# Designing a nanobody against SixA

The target is the phosphohistidine phosphatase SixA from Acidimicrobiia.

Target sequence: MRDMAVHLIRHADAGRRGSWRGPDGERPLVDAGLAQAQALAVEPALARVRRILSSPLVRCVQTVQPLADTLGIVVEPNPALAEGADIEQSWALLESLAGEEEAVLCSHGDVIPPLLERLAHRGIPVAGPDGNVAKGSVWTVEAAPDGRLTTARLGFAP

Starting nanobody, numbered sequentially along the chain: QVQLQESGGGLVQPGGSLRLSCAASGRTDGIIVLSWFRQAPGKEREFVAVASWSGTRTFYADSVQGRFTVSRDDAKNTVYLQMNSLKPEDTAVYYCAILRRVSASDTDLYWGQGTQVTVSA

Predicted complex (target, then binder):
Amino acid sequence: MRDMAVHLIRHADAGRRGSWRGPDGERPLVDAGLAQAQALAVEPALARVRRILSSPLVRCVQTVQPLADTLGIVVEPNPALAEGADIEQSWALLESLAGEEEAVLCSHGDVIPPLLERLAHRGIPVAGPDGNVAKGSVWTVEAAPDGRLTTARLGFAP
Amino acid sequence: QVQLQESGGGLVQPGGSLRLSCAASGRTDGIIVLSWFRQAPGKEREFVAVASWSGTRTFYADSVQGRFTVSRDDAKNTVYLQMNSLKPEDTAVYYCAILRRVSASDTDLYWGQGTQVTVSA
Repeated sequence: MRDMAVHLIRHADAGRRGSWRGPDGERPLVDAGLAQAQALAVEPALARVRRILSSPLVRCVQTVQPLADTLGIVVEPNPALAEGADIEQSWALLESLAGEEEAVLCSHGDVIPPLLERLAHRGIPVAGPDGNVAKGSVWTVEAAPDGRLTTARLGFAP
Repeated sequence: QVQLQESGGGLVQPGGSLRLSCAASGRTDGIIVLSWFRQAPGKEREFVAVASWSGTRTFYADSVQGRFTVSRDDAKNTVYLQMNSLKPEDTAVYYCAILRRVSASDTDLYWGQGTQVTVSA
């Protein structure tokens, strides 16, 4: 039996909010962000992912869509990953996937860092740059088959 | 710090083939992927293909899947785009781009100058 991973991904570069004139939830990735999404699609560490869940906001879906296409799976929107989501719901989602299937959770700068902080507070080792969750970065959270969260680390930063 | 030079564009008939080259020079440490994009007149730049820098994984836009292939010559720091079964809608300026990690929190996207591909009946 092997540990199963849940990969926490902060959406890729979508530029400045002030540069977009439409609803914020429709603000797309910029060219650099699209390149980051493409890098995720060809990242070997993500090749065994079986589920991709994402904030319903366009920039998050776009971050993981190329990966989903490569793997032949769909992106599952989930409001627990939306910007401004109740962190308890985001945490419950992470726990529900732990030990089940290798999965991706794509979300925002107000969700991914608090999840990592909670892991650290619970004594789970979190290895990576202190206080820095870059756009497009992949934080790999491992769980034992019984669902117990064991480690977290920065796995890839496009 | 990274310079990219495309070559291999030109005029070709429908059904023909071209091979584009992208040579990278300068700071080539930290490269994550090399991508090909294209831009037709009056259109937005669109994704064509990407390869991991190791060359072991690739991904293609639906419009080119099965017709275009990316390959890499590590000895020359050069990536190729083999374009087969070309169609008039493939007419565009083709750009290579490299995504490179420049610090723990930053990546930069570097563009080549572009090479014109024209597919005319």

All structures and effects described here are computed predictions, and none has been checked by experiment.

## CDR3 and CDR2 against the target's helices

What happens when the nanobody's leucine 109 is mutated to arginine? Predicted affinity falls sharply. In the starting design, this CDR3 leucine rests on the target's Asp31, Ala32 and Ala35, whereas the variant has no reliable pose. The aspartate might look like a partner for arginine, but the two alanines probably suit a nonpolar neighbor better.

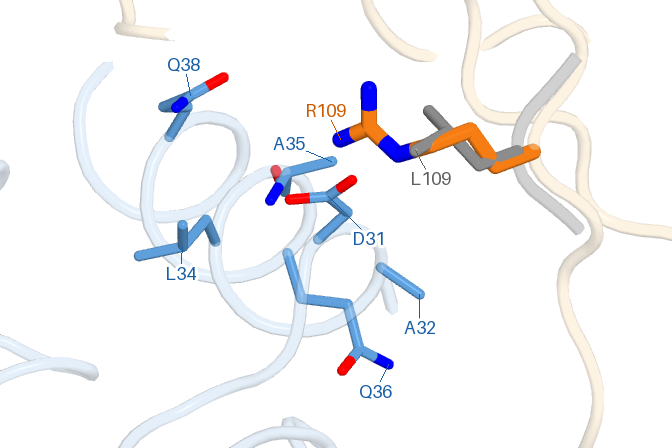
Leucine 109 to arginine, overlaid on the earlier pose near Asp31, Ala32 and Ala35, with the old side chain gray, the new one orange and target residues blue. Only one of the repeated predictions is pictured each time, with dashes for its possible hydrogen bonds; the text counts only contacts that most of the models share.

How about two CDR2 mutations, serine 52 to asparagine and arginine 57 to lysine? Predicted binding is stronger, and this variant becomes the current lead. Asn52 keeps serine's contact with the target's Val42 and adds a hydrogen bond to its backbone. Lys57 still lies against Val42 and Pro44 but loses arginine's hydrogen bonds to the Ala41 and Val42 backbone. The job of bonding to Val42 thus passes between positions, though neither mutation can be credited alone.

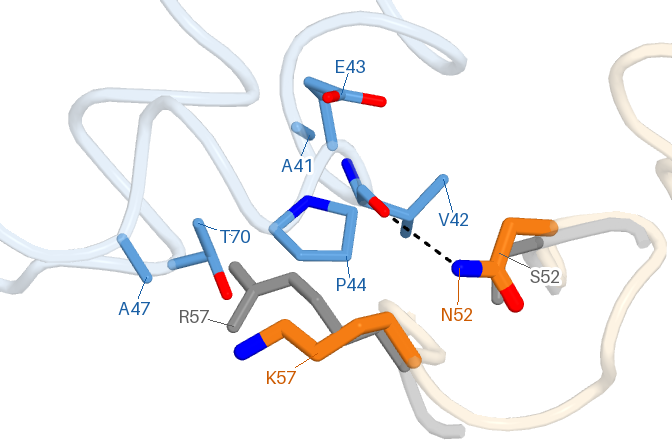
Serine 52 to asparagine and arginine 57 to lysine, beside the target's Ala41, Val42 and Pro44.

## CDR1, CDR3 and the target's C-terminal end

What comes of combining serine 35 to tryptophan, arginine 101 to lysine and leucine 109 to phenylalanine? The result is a large drop in predicted affinity, with no dependable pose. In the current lead, Ser35 of CDR1 hydrogen bonds to the target's Gln38, while Arg101 of CDR3 bonds to the backbone of the target's last two residues, Ala157 and Pro158. Lysine has fewer hydrogen bond donors than arginine, and two new aromatic side chains may be hard to accommodate.

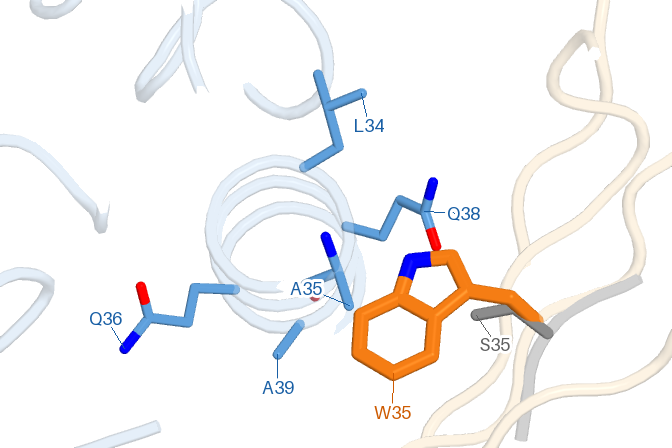
Serine 35 to tryptophan, overlaid on the earlier pose near the target's Ala35, Gln38 and Ala39.

And leucine 109 to methionine on its own? Predicted binding is weaker. Leu109 touches the target's Asp31 and Ala32 in the current lead, and methionine reaches both of these plus Ala35. The contacts do not explain the loss, though leucine's branched, less flexible shape may be the better fit.

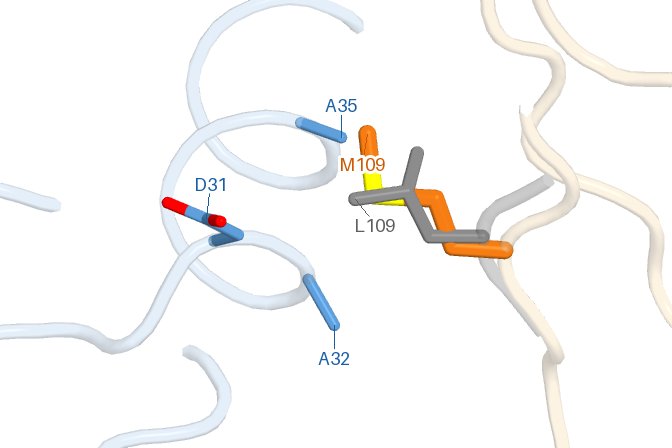
Leucine 109 to methionine, with the target's Asp31, Ala32 and Ala35.

What if valine 50 to methionine joins lysine 57 to phenylalanine and arginine 101 to phenylalanine? Predicted affinity drops steeply, and the nanobody cannot be placed with confidence. Val50 in CDR2 normally sits against the target's Gln38 and Val42, with Lys57 on Val42 and Pro44. Greater bulk could disturb either fit, and a phenylalanine side chain cannot make Arg101's hydrogen bonds.

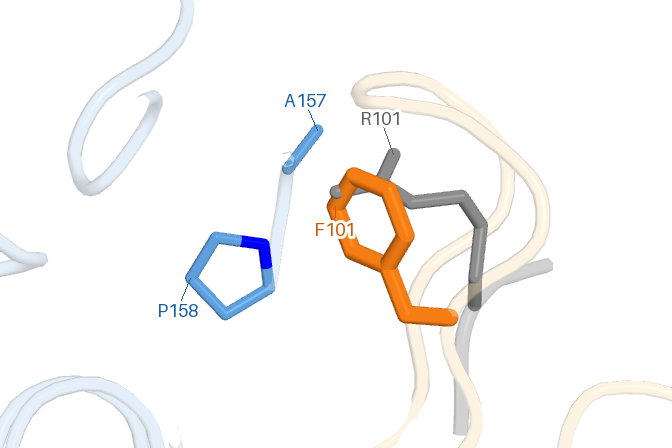
Arginine 101 to phenylalanine, overlaid on the earlier pose beside the target's Ala157 and Pro158.

## The surface around Gln38, Ala39 and Val42

How does the nanobody fare with serine 35 to lysine, asparagine 52 to arginine and arginine 101 to lysine? Its predicted binding is much weaker, and no convincing pose emerges. All three original residues make hydrogen bonds, to the target's Gln38, Val42 and chain end respectively. Disturbing them together while adding two positive charges may be too much for a largely uncharged surface.

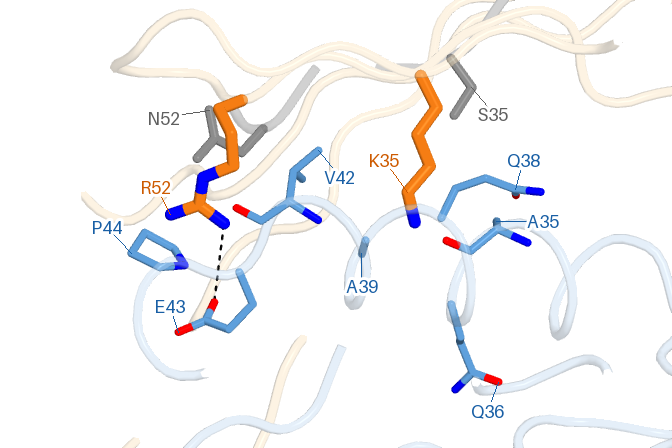
Serine 35 to lysine and asparagine 52 to arginine, near the target's Gln38, Val42 and Glu43.

What does valine 33 to aspartate do? It sharply lowers predicted affinity and leaves the pose uncertain. Val33 in CDR1 makes a nonpolar contact with the target's Ala39. Aspartate is similar in size, but burying its charge against a methyl group would cost it water without supplying a partner.

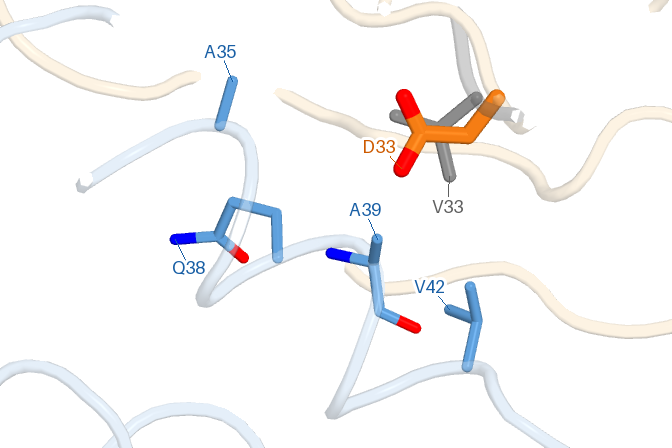
Valine 33 to aspartate, with the target's Ala35, Gln38, Ala39 and Val42.

Next, what about lysine 57 to arginine, phenylalanine 59 to tryptophan and leucine 109 to lysine? Predicted binding weakens greatly, with no trustworthy pose. Arg57 was compatible with the starting interface, so it is the least obvious suspect. Tryptophan enlarges a CDR2 ring already lying against the target's Ala41, Pro66, Asp69 and Thr70. Lys109 resembles the arginine that was so costly there by itself, which suggests it contributes.

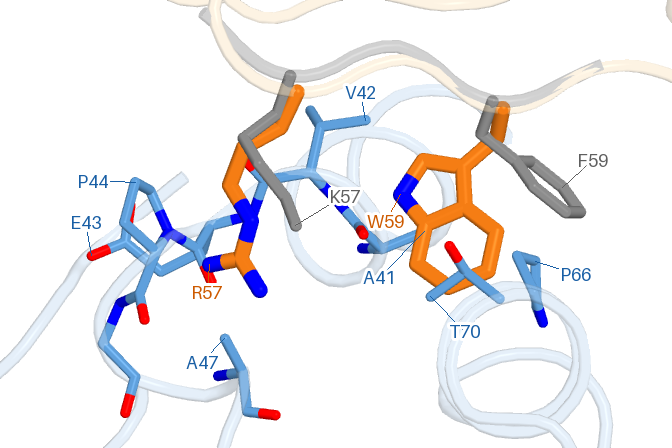
Lysine 57 to arginine and phenylalanine 59 to tryptophan, overlaid on the earlier pose near the target's Val42, Pro44, Pro66 and Thr70.

What is the effect of asparagine 52 to arginine alone? Predicted affinity falls. Arginine keeps contact with the target's Val42, reaches Pro44 and forms a salt bridge with Glu43, but it gives up asparagine's hydrogen bond to the Val42 backbone. A salt bridge made by a long, flexible side chain is apparently a poor trade for that bond.

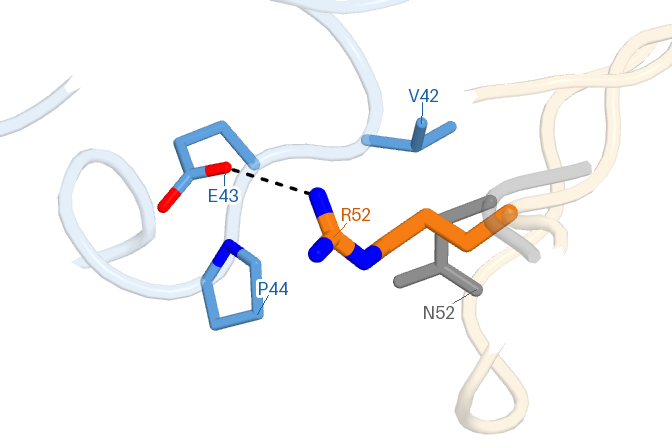
Asparagine 52 to arginine, beside the target's Val42, Glu43 and Pro44.

And if asparagine 52 to isoleucine is paired with arginine 101 to leucine? Predicted binding is far weaker, and the pose is unresolved. Both replacements are hydrocarbons, unable to make the original side chains' hydrogen bonds to the target backbone at Val42, Ala157 and Pro158. These sites probably need polar partners even though the target side chains there are nonpolar.

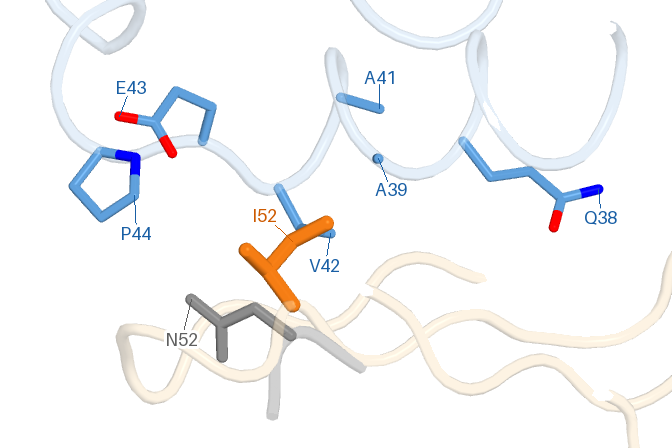
Asparagine 52 to isoleucine, overlaid on the earlier pose near the target's Ala41, Val42 and Glu43.

## The middle of CDR3 and its neighbors at the interface

What follows from threonine 107 to serine? Predicted affinity rises, making this variant the current lead. Threonine simply leans on the target's Pro158, whereas serine hydrogen bonds to that residue's backbone. Both carry a hydroxyl, so shedding the methyl group may let it turn toward its partner.

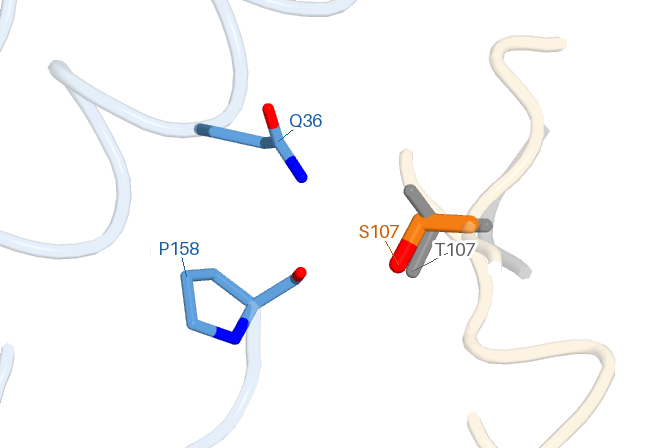
Threonine 107 to serine, with the target's Gln36 and Pro158.

How do asparagine 52 to lysine, serine 105 to threonine and leucine 109 to valine work together? They bring a steep fall in predicted affinity and no credible pose. Ser105 only grazes the target's Asn132 and Ala134, so it has little contact to lose. The likelier causes are replacing Asn52, with its bond to Val42, and shortening Leu109, which meets Asp31 and Ala32.

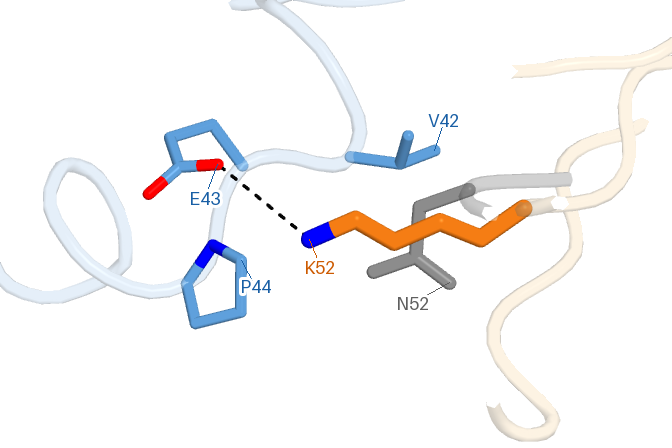
Asparagine 52 to lysine, near the target's Val42, Glu43 and Pro44.

What about serine 35 to methionine, phenylalanine 59 to lysine and serine 105 to leucine? Predicted binding is much stronger, and the variant takes over as the current lead. The nanobody's Met35 gives up serine's hydrogen bond to the target's Gln38 and settles against the target's Ala35. Lys59 supplies a new hydrogen bond to Gln38 and touches Ala41 and Pro66, losing phenylalanine's contacts with Asp69 and Thr70. Leu105 makes firm contact with Asn132 and Ala134, the loop residues that serine only brushed.

Elsewhere, the nanobody's Val50 gains contact with Val42 and Leu109 with Ala35, while Trp111 in the framework leaves Asp31. A plausible reading is that nonpolar packing grows while Gln38 keeps a partner, but the three mutations' separate contributions are unknown.

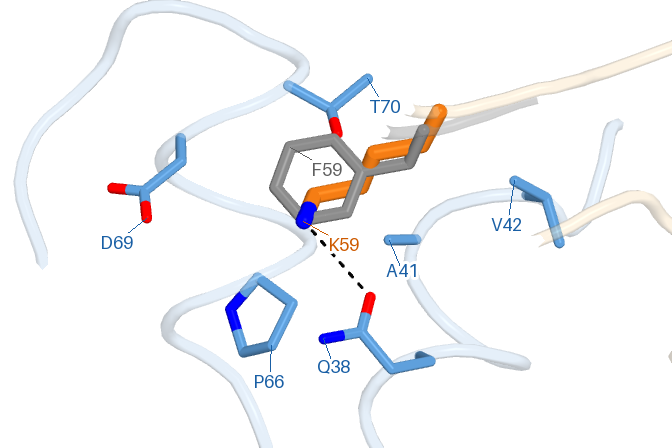
Phenylalanine 59 to lysine, among the target's Gln38, Ala41, Pro66, Asp69 and Thr70.

## CDR1 and CDR2 at Ala39 and Val42

What happens with valine 33 to isoleucine and asparagine 52 to tyrosine? Predicted affinity falls a long way, and no pose is well supported. Isoleucine adds just one carbon where Val33 meets the target's Ala39. Tyrosine is the bigger change, and its ring probably cannot reproduce Asn52's close approach to the Val42 backbone, although either mutation could be responsible.

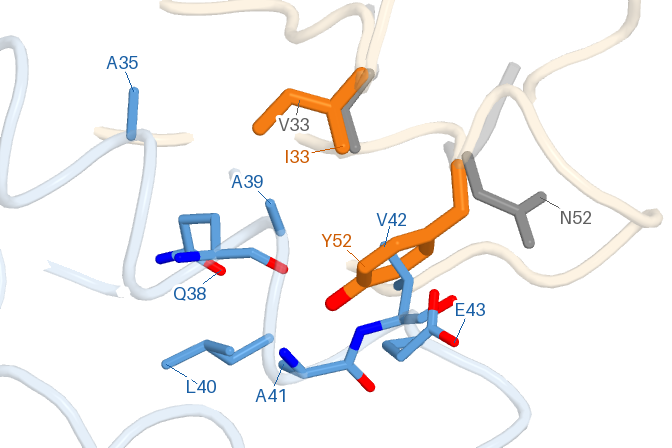
Valine 33 to isoleucine and asparagine 52 to tyrosine, overlaid on the earlier pose near the target's Ala39 and Val42.

And valine 33 to glutamine with lysine 57 to isoleucine? Much weaker binding is predicted, again without a reliable pose. Glutamine brings a longer, polar side chain to the target's Ala39, while the shorter, branched isoleucine may fail to lie along Val42 and Pro44 as lysine does.

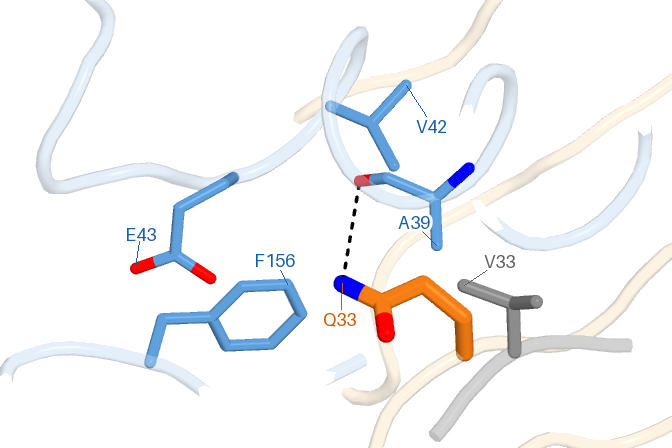
Valine 33 to glutamine, near the target's Ala39, Val42 and Phe156.

## What the target favors

The best design has a confidently modelled interface and far stronger predicted binding than the start. It carries serine 35 to methionine, serine 52 to asparagine, arginine 57 to lysine, phenylalanine 59 to lysine, serine 105 to leucine and threonine 107 to serine.

Its sequence is: QVQLQESGGGLVQPGGSLRLSCAASGRTDGIIVLMWFRQAPGKEREFVAVANWSGTKTKYADSVQGRFTVSRDDAKNTVYLQMNSLKPEDTAVYYCAILRRVSALDSDLYWGQGTQVTVSA

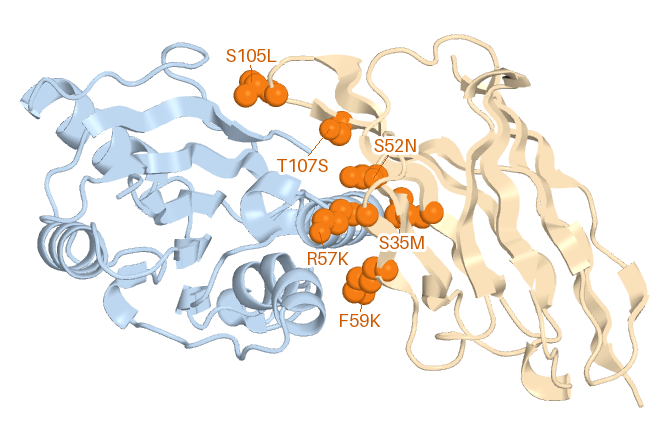
The whole final complex, with the target pale blue, the nanobody pale orange and side chains that differ from the start as orange spheres.

The predictions favor nonpolar side chains of modest size against the target's alanine-rich helical surface: the nanobody's Val33 on Ala39, Met35 on Ala35, Val50 on Gln38 and Val42, and Leu109 on Asp31, Ala32 and Ala35. Leu105 extends this packing to Asn132 and Ala134, and Lys57 covers Val42 and Pro44. The nanobody's Ile32, Phe47 and Leu99 also contribute contacts but were never varied.

They also favor well-placed hydrogen bond donors: Asn52 for the target's Val42 backbone, Lys59 for Gln38, and Arg101 and Ser107 for the backbone at the chain's end. Every variant that replaces Arg101 does far worse in the predictions, though always alongside other mutations.

The clearest things to avoid are aspartate at nanobody position 33, arginine or even methionine at 109, and trading Asn52's backbone bond for a salt bridge. New aromatic side chains also look unfavorable, on evidence from combinations only.